The target is an EF-hand domain-containing protein from an unclassified Bdellovibrio, possibly a single domain of it, and the binder is a nanobody. All structures and binding effects here are computed and have not been tested by experiment.

Target: MKYFLNLLGLLVIAGCSTKPPSDRYVINSIKAADLDNSKSISRQEFKMYFQNRYAQIDAGDSGRLPAKRLCPAIFADRICEGADLNKDGYITIDELYSRLDVEFARVSAGKKDELTYKEFHQALLP

Starting design: QVQLVESGGGVVQPGRSLRLSCAASGSTFSRYLMGWYRQAPGKQRELVASITGSGTLTNYADSVKGRFTISRDNSKNTMYLQMNSLKPEDTAVYYCYAQRLYYDSDGILLPDNYWGQGTQVTVSS

Here is the predicted structure of the unmutated complex.
């Protein structure tokens, strides 16, 4: 969020509105990602979760999605930063996978092949 | 209700190949992301590969990239795993799974998950 003063000297709050997911969304996303109920989410499960969400949004099977549509819908605005390598406003699944590896390393502190549920939740926060 | 039946497992020597099949019955097959998990003795299941409903997007575990290929034929309601250059560490029970994500009446995303019963793959010298 950013703060600006206007011509009258009043503080005007001009925020970037990014909503975190609801608790119900997070719980159900964990159920989707932790298929074997192992209480952790592997790198491959993390990517599978986003693979499935991407495919669901890409109903026309175009292989590329507008970032403005994809990233808020799957709570991946942080993941999507820098994903659009050719700067055409679209993200392919390969671009998303590359960013998912970066995000996985960030939320796991680079130390593990698995996320806790808390760490997975962190990946969905703005 | 979806039923998943794996086949194609067996005993092979290192360096050889096997092709697993997963036949699905019930609901519309093309709506499901599908994949393979494996479980070695005394270990938890691990995701090996996954493929989207249309067959256009794939994902692989690092340990199998370049050796395994996942594919599907939606006209036959069947998913495949081609396993080349097999190693003793690939020995496991291989499980087919399917997942569809749908919205409930409140607009909340829910998974709909199914598992097969498994097929044994043994790679031994």
């Amino acid at each position: 969020m950013k703060y600006f003063l206007n011509l009258l000297g009043l503080l005007v709050i001009a925020g970037c509105s990014t909503k975190p997911p609801s608790d119900r969304y997070v719980i159900n996303s964990i159920k989707a990602a932790d298929l074997d109920n192992s209480k952790s989410i592997s790198r491959q499960e993390f990517k599978m979760y986003f693979q499935n969400r991407y495919a669901q949004i890409d109903a026309g099977d175009s292989g590329r999605l507008p970032a403005k549509r994809l990233c808020p819908a799957i709570f991946a605005d942080r993941i999507c930063e820098g994903a659009d390598l050719n700067k055409d406003g679209y993200i392919t699944i390969d671009e998303l996978y590359s960013r998912l590896d970066v995000e996985f390393a960030r939320v796991s502190a680079g130390k593990k092949d698995e996320l806790t549920y808390k760490e997975f939740h962190q990946a969905l926060l703005p | 209700q979806v039923q998943l039946v794996e086949s194609g497992g067996g005993v092979v020597q290192p360096g050889r190949s096997l092709r697993l099949s997963c036949a699905a019955s019930g609901s519309t097959f093309s709506r499901y992301l599908m994949g393979w998990y494996r479980q070695a003795p005394g270990k938890q299941r691990e995701l090996v590969a996954s493929i989207t409903g249309s067959g256009t997007l794939t994902n692989y575990a690092d340990s199998v990239k370049g050796r395994f290929t996942i594919s599907r034929d939606n006209s036959k309601n069947t998913m495949y795993l081609q396993m080349n250059s097999l190693k003793p560490e690939d020995t496991a029970v291989y499980y087919c799974y399917a997942q569809r994500l749908y919205y409930d009446s409140d607009g909340i995303l829910l998974p709909d998950n199914y598992w097969g019963q498994g097929t044994q793959v043994t790679v031994s010298s």

Residues are numbered sequentially along each chain, not by an antibody scheme. The nanobody sits on a mostly helical surface. Its framework residues Tyr37, Arg45, Leu47 and Trp115 cover target Leu35, Asp36, Gln44, Glu45 and Met48. CDR1 and CDR2 meet the helix carrying target Gln51 and Asn52, with CDR2 extending to Asp61, while CDR3 spans target Arg24 to Ala32 and reaches Arg53. Each step mutates the incumbent, the best design so far.

## Step 1: Thr58Ser

Binder Thr58, in CDR2, only grazes target Gln51 and Tyr97. The variant's predicted interaction keeps the strength of the incumbent's. Serine makes the same glancing contacts, so the lost methyl group seems to matter little.

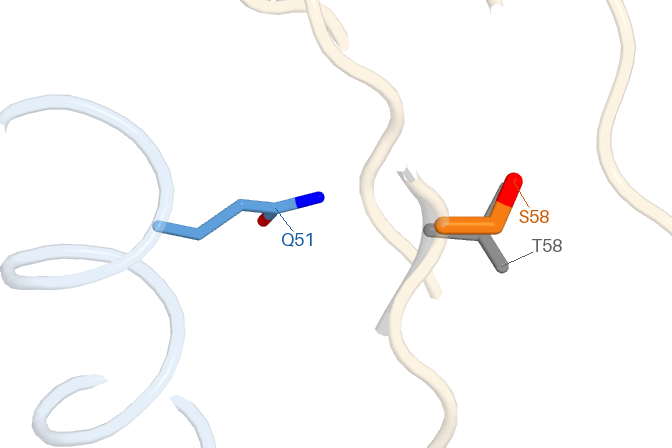
Thr58Ser near target Gln51, with the old side chain gray, the new one orange and target residues blue. Each close-up shows one of several predicted models, with close polar atoms joined by dashes; only those that persist from model to model count as bonds in the text.

## Step 2: Leu101His

In CDR3, Leu101 packs against target Asn52 and Arg53, and its backbone hydrogen-bonds to Gln56. With Leu101His, the binder is predicted to hold the target far less firmly. Histidine adds a hydrogen bond to target Asn52 but leaves Arg53, and binder Asp106 loses its salt bridge to target Arg24. A polar ring may be a poor substitute for nonpolar packing here.

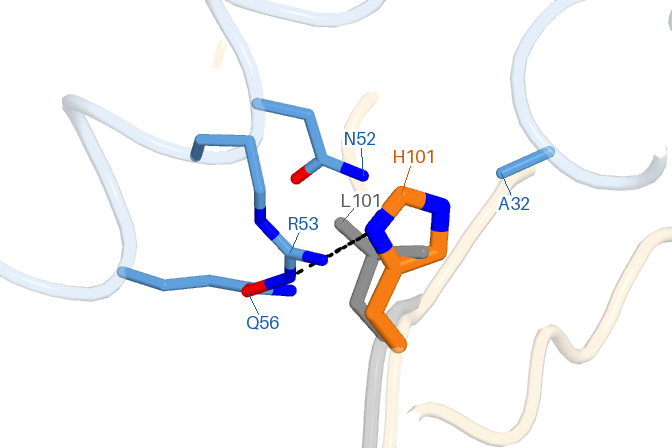
Leu101His with target Ala32, Asn52, Arg53 and Gln56.

## Step 3: Leu33Ser

Leu33, in CDR1, lies against target Met48, Gln51 and Asn52. The computed call on Leu33Ser is better, and this variant becomes the incumbent. Serine hydrogen-bonds to target Asn52, while binder Ser50 now packs against target Met48. A small hydroxyl probably suits the neighboring amides and lets CDR2 settle against the helix.

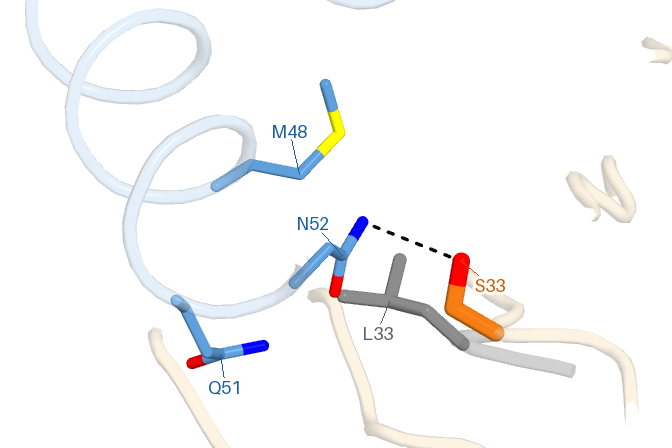
Leu33Ser with target Met48, Gln51 and Asn52.

## Step 4: Thr52Trp

Thr52, in CDR2, rests on target Gln51 and Ala55. Per the model, Thr52Trp probably impairs recognition of the target. Tryptophan adds contact with target Met48 and a hydrogen bond to Asn52, but binder Ser50 loses its hold on target Met48 and Gln51. The larger side chain may displace its neighbors.

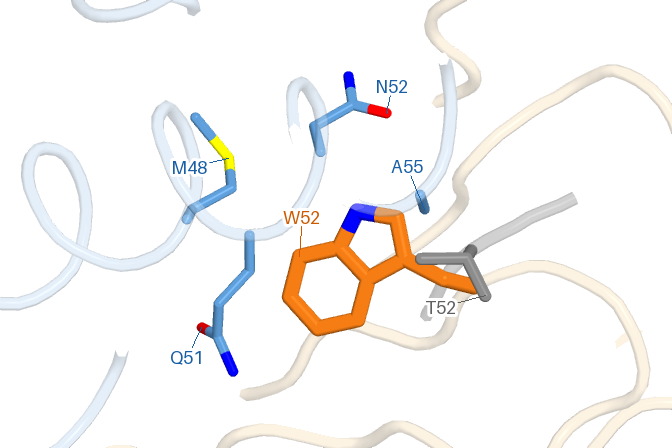
Thr52Trp with target Met48, Gln51, Asn52 and Ala55.

## Step 5: Ser50Arg

Ser50, in CDR2, touches target Met48 and hydrogen-bonds to Gln51. Our model estimates that Ser50Arg greatly diminishes binding. Arginine keeps only the Met48 contact, and binder Tyr37 and Leu47 stop packing against target Glu45. A positive charge is plausibly hard to accommodate against methionine, and the disturbance appears to reach the framework.

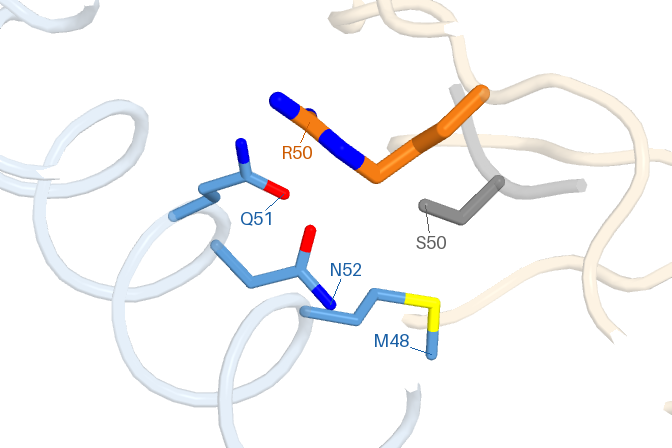
Ser50Arg with target Met48, Gln51 and Asn52.

## Step 6: Ser50Ala

Ser50Ala removes the hydroxyl that bonds to target Gln51, beside Met48. The modeled interface is plausibly as stable as before. Alanine still packs against Met48, which suggests that the hydrogen bond is dispensable. The incumbent stays.

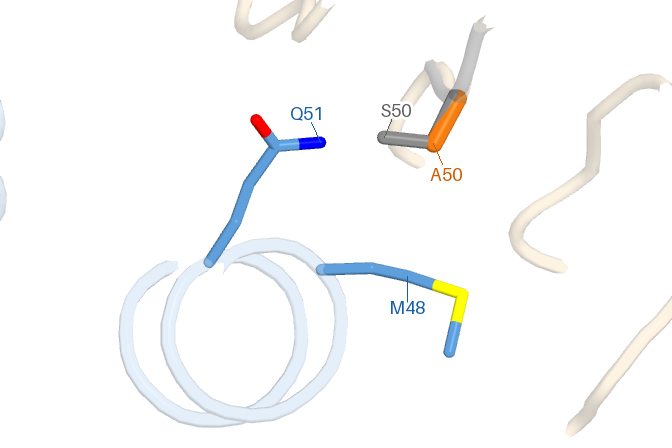
Ser50Ala with target Met48 and Gln51.

## Step 7: Leu101Phe

In the incumbent, Leu101 contacts target Arg53 and bonds through its backbone to Gln56. The Leu101Phe interaction is predicted to be about as strong. Phenylalanine spreads across target Ala32, Tyr49, Asn52, Arg53 and Gln56 but loses the backbone bond. Set beside histidine, this suggests that a ring is acceptable if it is nonpolar and stays on Arg53.

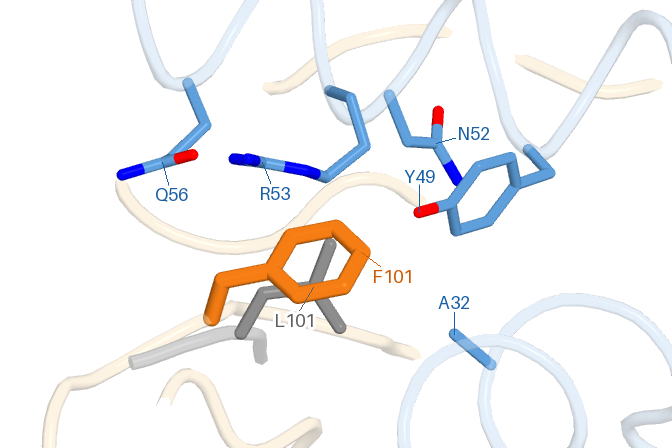
Leu101Phe with target Ala32, Tyr49, Asn52, Arg53 and Gln56.

## Step 8: Ser50Tyr

Ser50Tyr replaces the serine at target Met48 and Gln51 with an aromatic residue. The binder is expected to hold the target just as firmly. Tyrosine hydrogen-bonds to target Gln44 and packs against Lys47, Met48 and Gln51, while binder Asn59 loses contacts. Since both alanine and tyrosine fit, arginine's penalty more likely reflects charge than size.

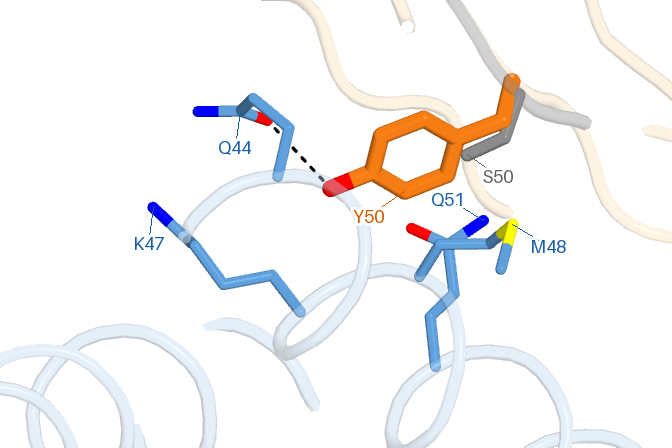
Ser50Tyr with target Gln44, Lys47, Met48 and Gln51.

## Step 9: Asn59Asp

Asn59, in CDR2, hydrogen-bonds to target Gln44, packs against Lys47 and makes a backbone bond to Gln51. The computed call on Asn59Asp is far worse. Aspartate forms a salt bridge with target Lys47 and a hydrogen bond to target Tyr97, but gives up Gln44 and Gln51. Binder Ser50 and Thr52 also lose contacts, so the new pairing may pull CDR2 out of position.

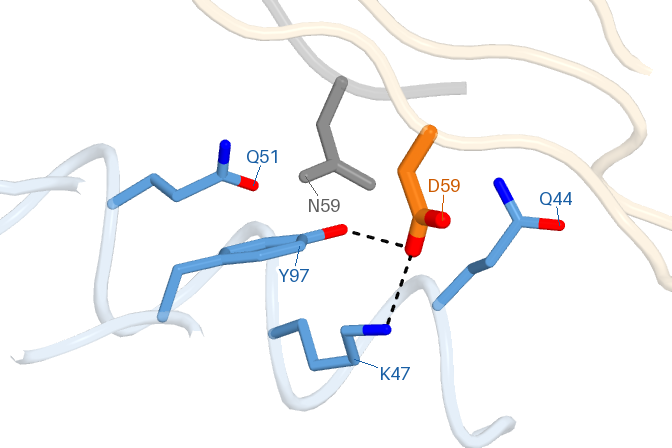
Asn59Asp with target Gln44, Lys47, Gln51 and Tyr97.

## Step 10: Thr58Ser

Thr58Ser returns, now alongside Ser33, where the threonine still only brushes target Gln51 and Tyr97. Per the model, it probably leaves recognition intact. Serine is equally peripheral, which likely explains the tolerance.

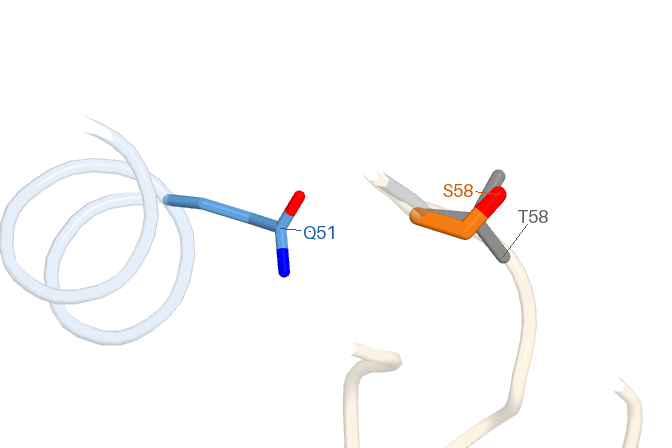
Thr58Ser near target Gln51.

## Step 11: Thr52Leu

Thr52Leu changes the residue resting on target Gln51 and Ala55. Our model estimates that it sharply diminishes binding. Leucine keeps both contacts and adds target Asn52, but hydrogen bonds from binder Ser50 to target Gln51 and from binder Ser54 to target Asp61 disappear. The site seems to prefer a compact polar residue, although the contacts do not clearly explain why leucine fares worse than tryptophan.

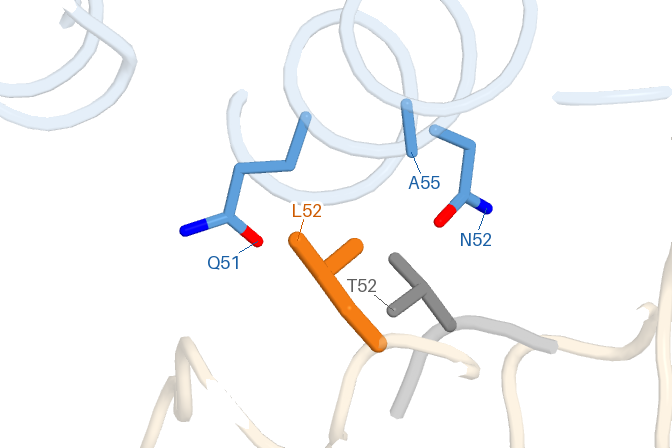
Thr52Leu with target Gln51, Asn52 and Ala55.

## Step 12: Tyr103Leu

Tyr103, in CDR3, hydrogen-bonds to target Arg53 and lies against Gln56. After Tyr103Leu, the modeled interface is plausibly as stable as before. Leucine only skims Gln56, but new packing by binder Leu101 and Leu109 may compensate.

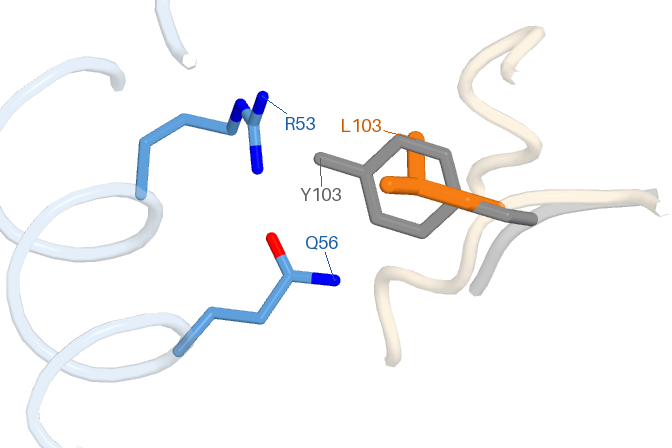
Tyr103Leu with target Arg53 and Gln56.

## Step 13: Asp104Glu

Asp104, in CDR3, forms a salt bridge with target Arg24. The Asp104Glu variant keeps the incumbent's predicted interaction strength. Glutamate makes the same bridge, so the flexible arginine apparently accepts either length of acid.

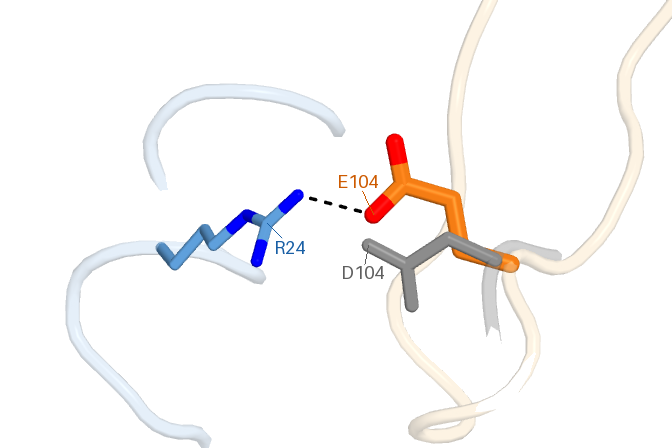
Asp104Glu with target Arg24.

## Step 14: Asn59Phe

Asn59Phe replaces the residue that engages target Gln44, Lys47 and Gln51. The binder is predicted to hold the target less firmly. Phenylalanine packs against Gln44 and Lys47 without hydrogen bonding, and binder Leu47, Ser50 and Thr52 lose contacts. Together with the aspartate result, this suggests that a neutral amide helps seat CDR2.

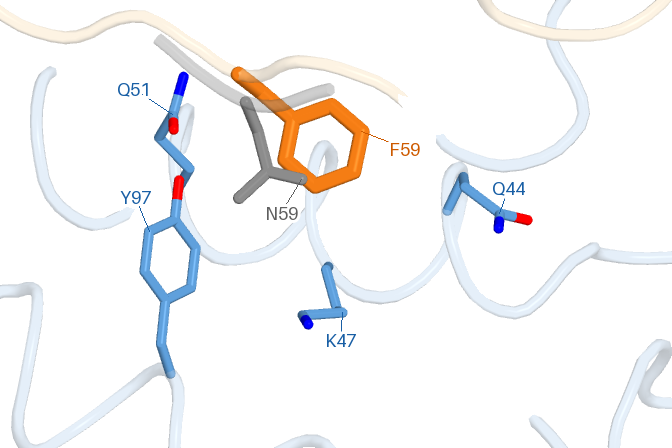
Asn59Phe with target Gln44, Lys47, Gln51 and Tyr97.

## Step 15: Ser54Lys

Ser54, in CDR2, hydrogen-bonds to target Asp61. The computed call on Ser54Lys is no real difference. Lysine forms a salt bridge with Asp61 and bonds to the backbone of target Ala59. Water may compete for these contacts, leaving little net gain.

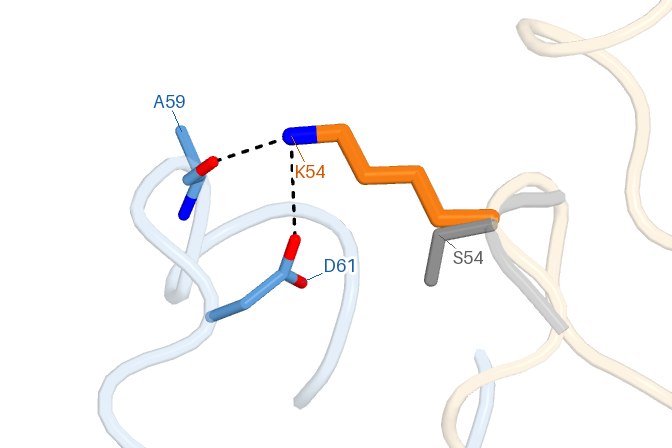
Ser54Lys with target Ala59 and Asp61.

## Step 16: Tyr102Lys

Tyr102, in CDR3, has only marginal contact with target Gln56. Per the model, Tyr102Lys probably leaves recognition intact. Lysine finds no lasting partner, consistent with a position that contributes little.

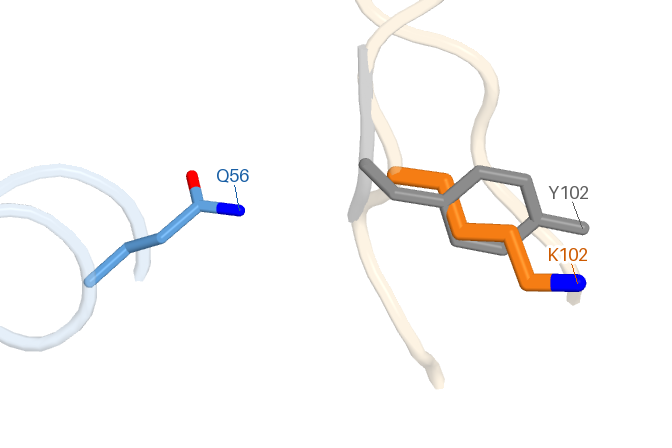
Tyr102Lys near target Gln56.

## Step 17: Leu109Lys

Leu109, in CDR3, packs against target Tyr25 and Arg53, with a backbone hydrogen bond to Asn28. Our model estimates that Leu109Lys leaves binding about the same. Lysine retains only a faint contact with Asn28. New packing elsewhere, including binder Tyr103 on target Arg53, may offset the loss, but the contacts give no clear explanation.

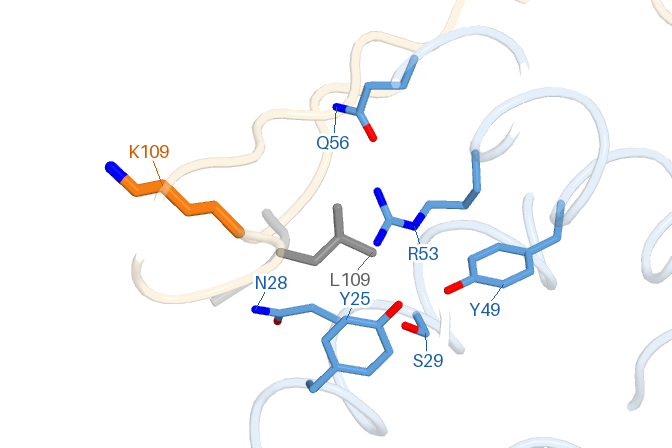
Leu109Lys with target Tyr25, Asn28, Ser29, Tyr49, Arg53 and Gln56.

## Step 18: Leu109Phe

Leu109Phe puts a ring in place of the leucine that meets target Tyr25, Asn28 and Arg53. The modeled interface is plausibly more stable, and the variant becomes the incumbent. Phenylalanine retains leucine's contacts and adds packing against Asn28, while binder Gln99 and Leu101 regain target Asn52. The flat ring probably fits between tyrosine and arginine better than either leucine or lysine, outweighing the lost salt bridge from binder Asp104 to target Arg24.

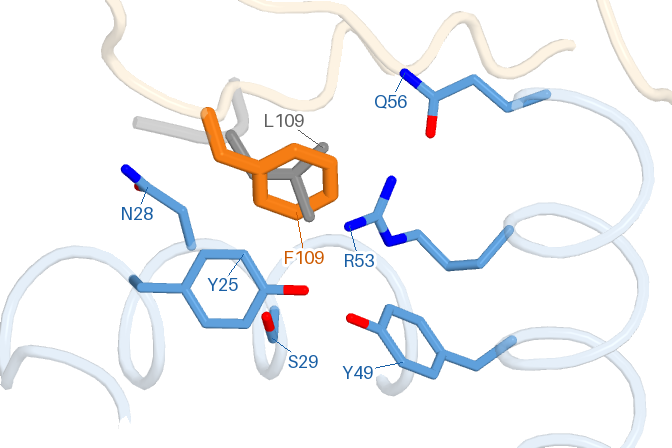
Leu109Phe with target Tyr25, Asn28, Ser29, Tyr49, Arg53 and Gln56.

## The final design

The best design overall carries Leu33Ser/Leu109Phe. It is predicted to bind far better than the starting design, and its interface is modeled with confidence.

Final design: QVQLVESGGGVVQPGRSLRLSCAASGSTFSRYSMGWYRQAPGKQRELVASITGSGTLTNYADSVKGRFTISRDNSKNTMYLQMNSLKPEDTAVYYCYAQRLYYDSDGIFLPDNYWGQGTQVTVSS

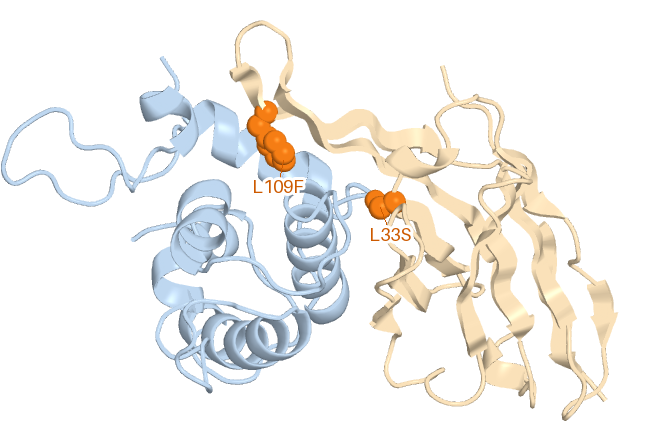
The final complex, with the target pale blue, the binder pale orange and the Leu33Ser/Leu109Phe side chains as orange spheres.

## What the target wants

The predictions favor a small polar residue at binder position 33, bonding to target Asn52, and an aromatic ring at 109, against target Tyr25, Asn28 and Arg53. Binder position 101 suits a nonpolar residue, leucine or phenylalanine, on target Arg53. Binder Tyr37, Leu47, Tyr97 and Trp115 cover the patch around target Leu35 and Met48 in both the starting and final designs, though none was varied.

In CDR2, the predictions favor compact threonine at 52 and neutral asparagine at 59, even though Asn59 is not among the final model's contacts. Position 50 accepts uncharged residues of very different sizes, and the changes tried at 54, 58, 102, 103 and 104 make little difference.

The substitutions to avoid, on these predictions, are arginine at binder position 50, bulky nonpolar residues at 52, aspartate or phenylalanine at 59, and histidine at 101. An added hydrogen bond or salt bridge does not by itself predict stronger binding, particularly when neighboring residues lose their contacts.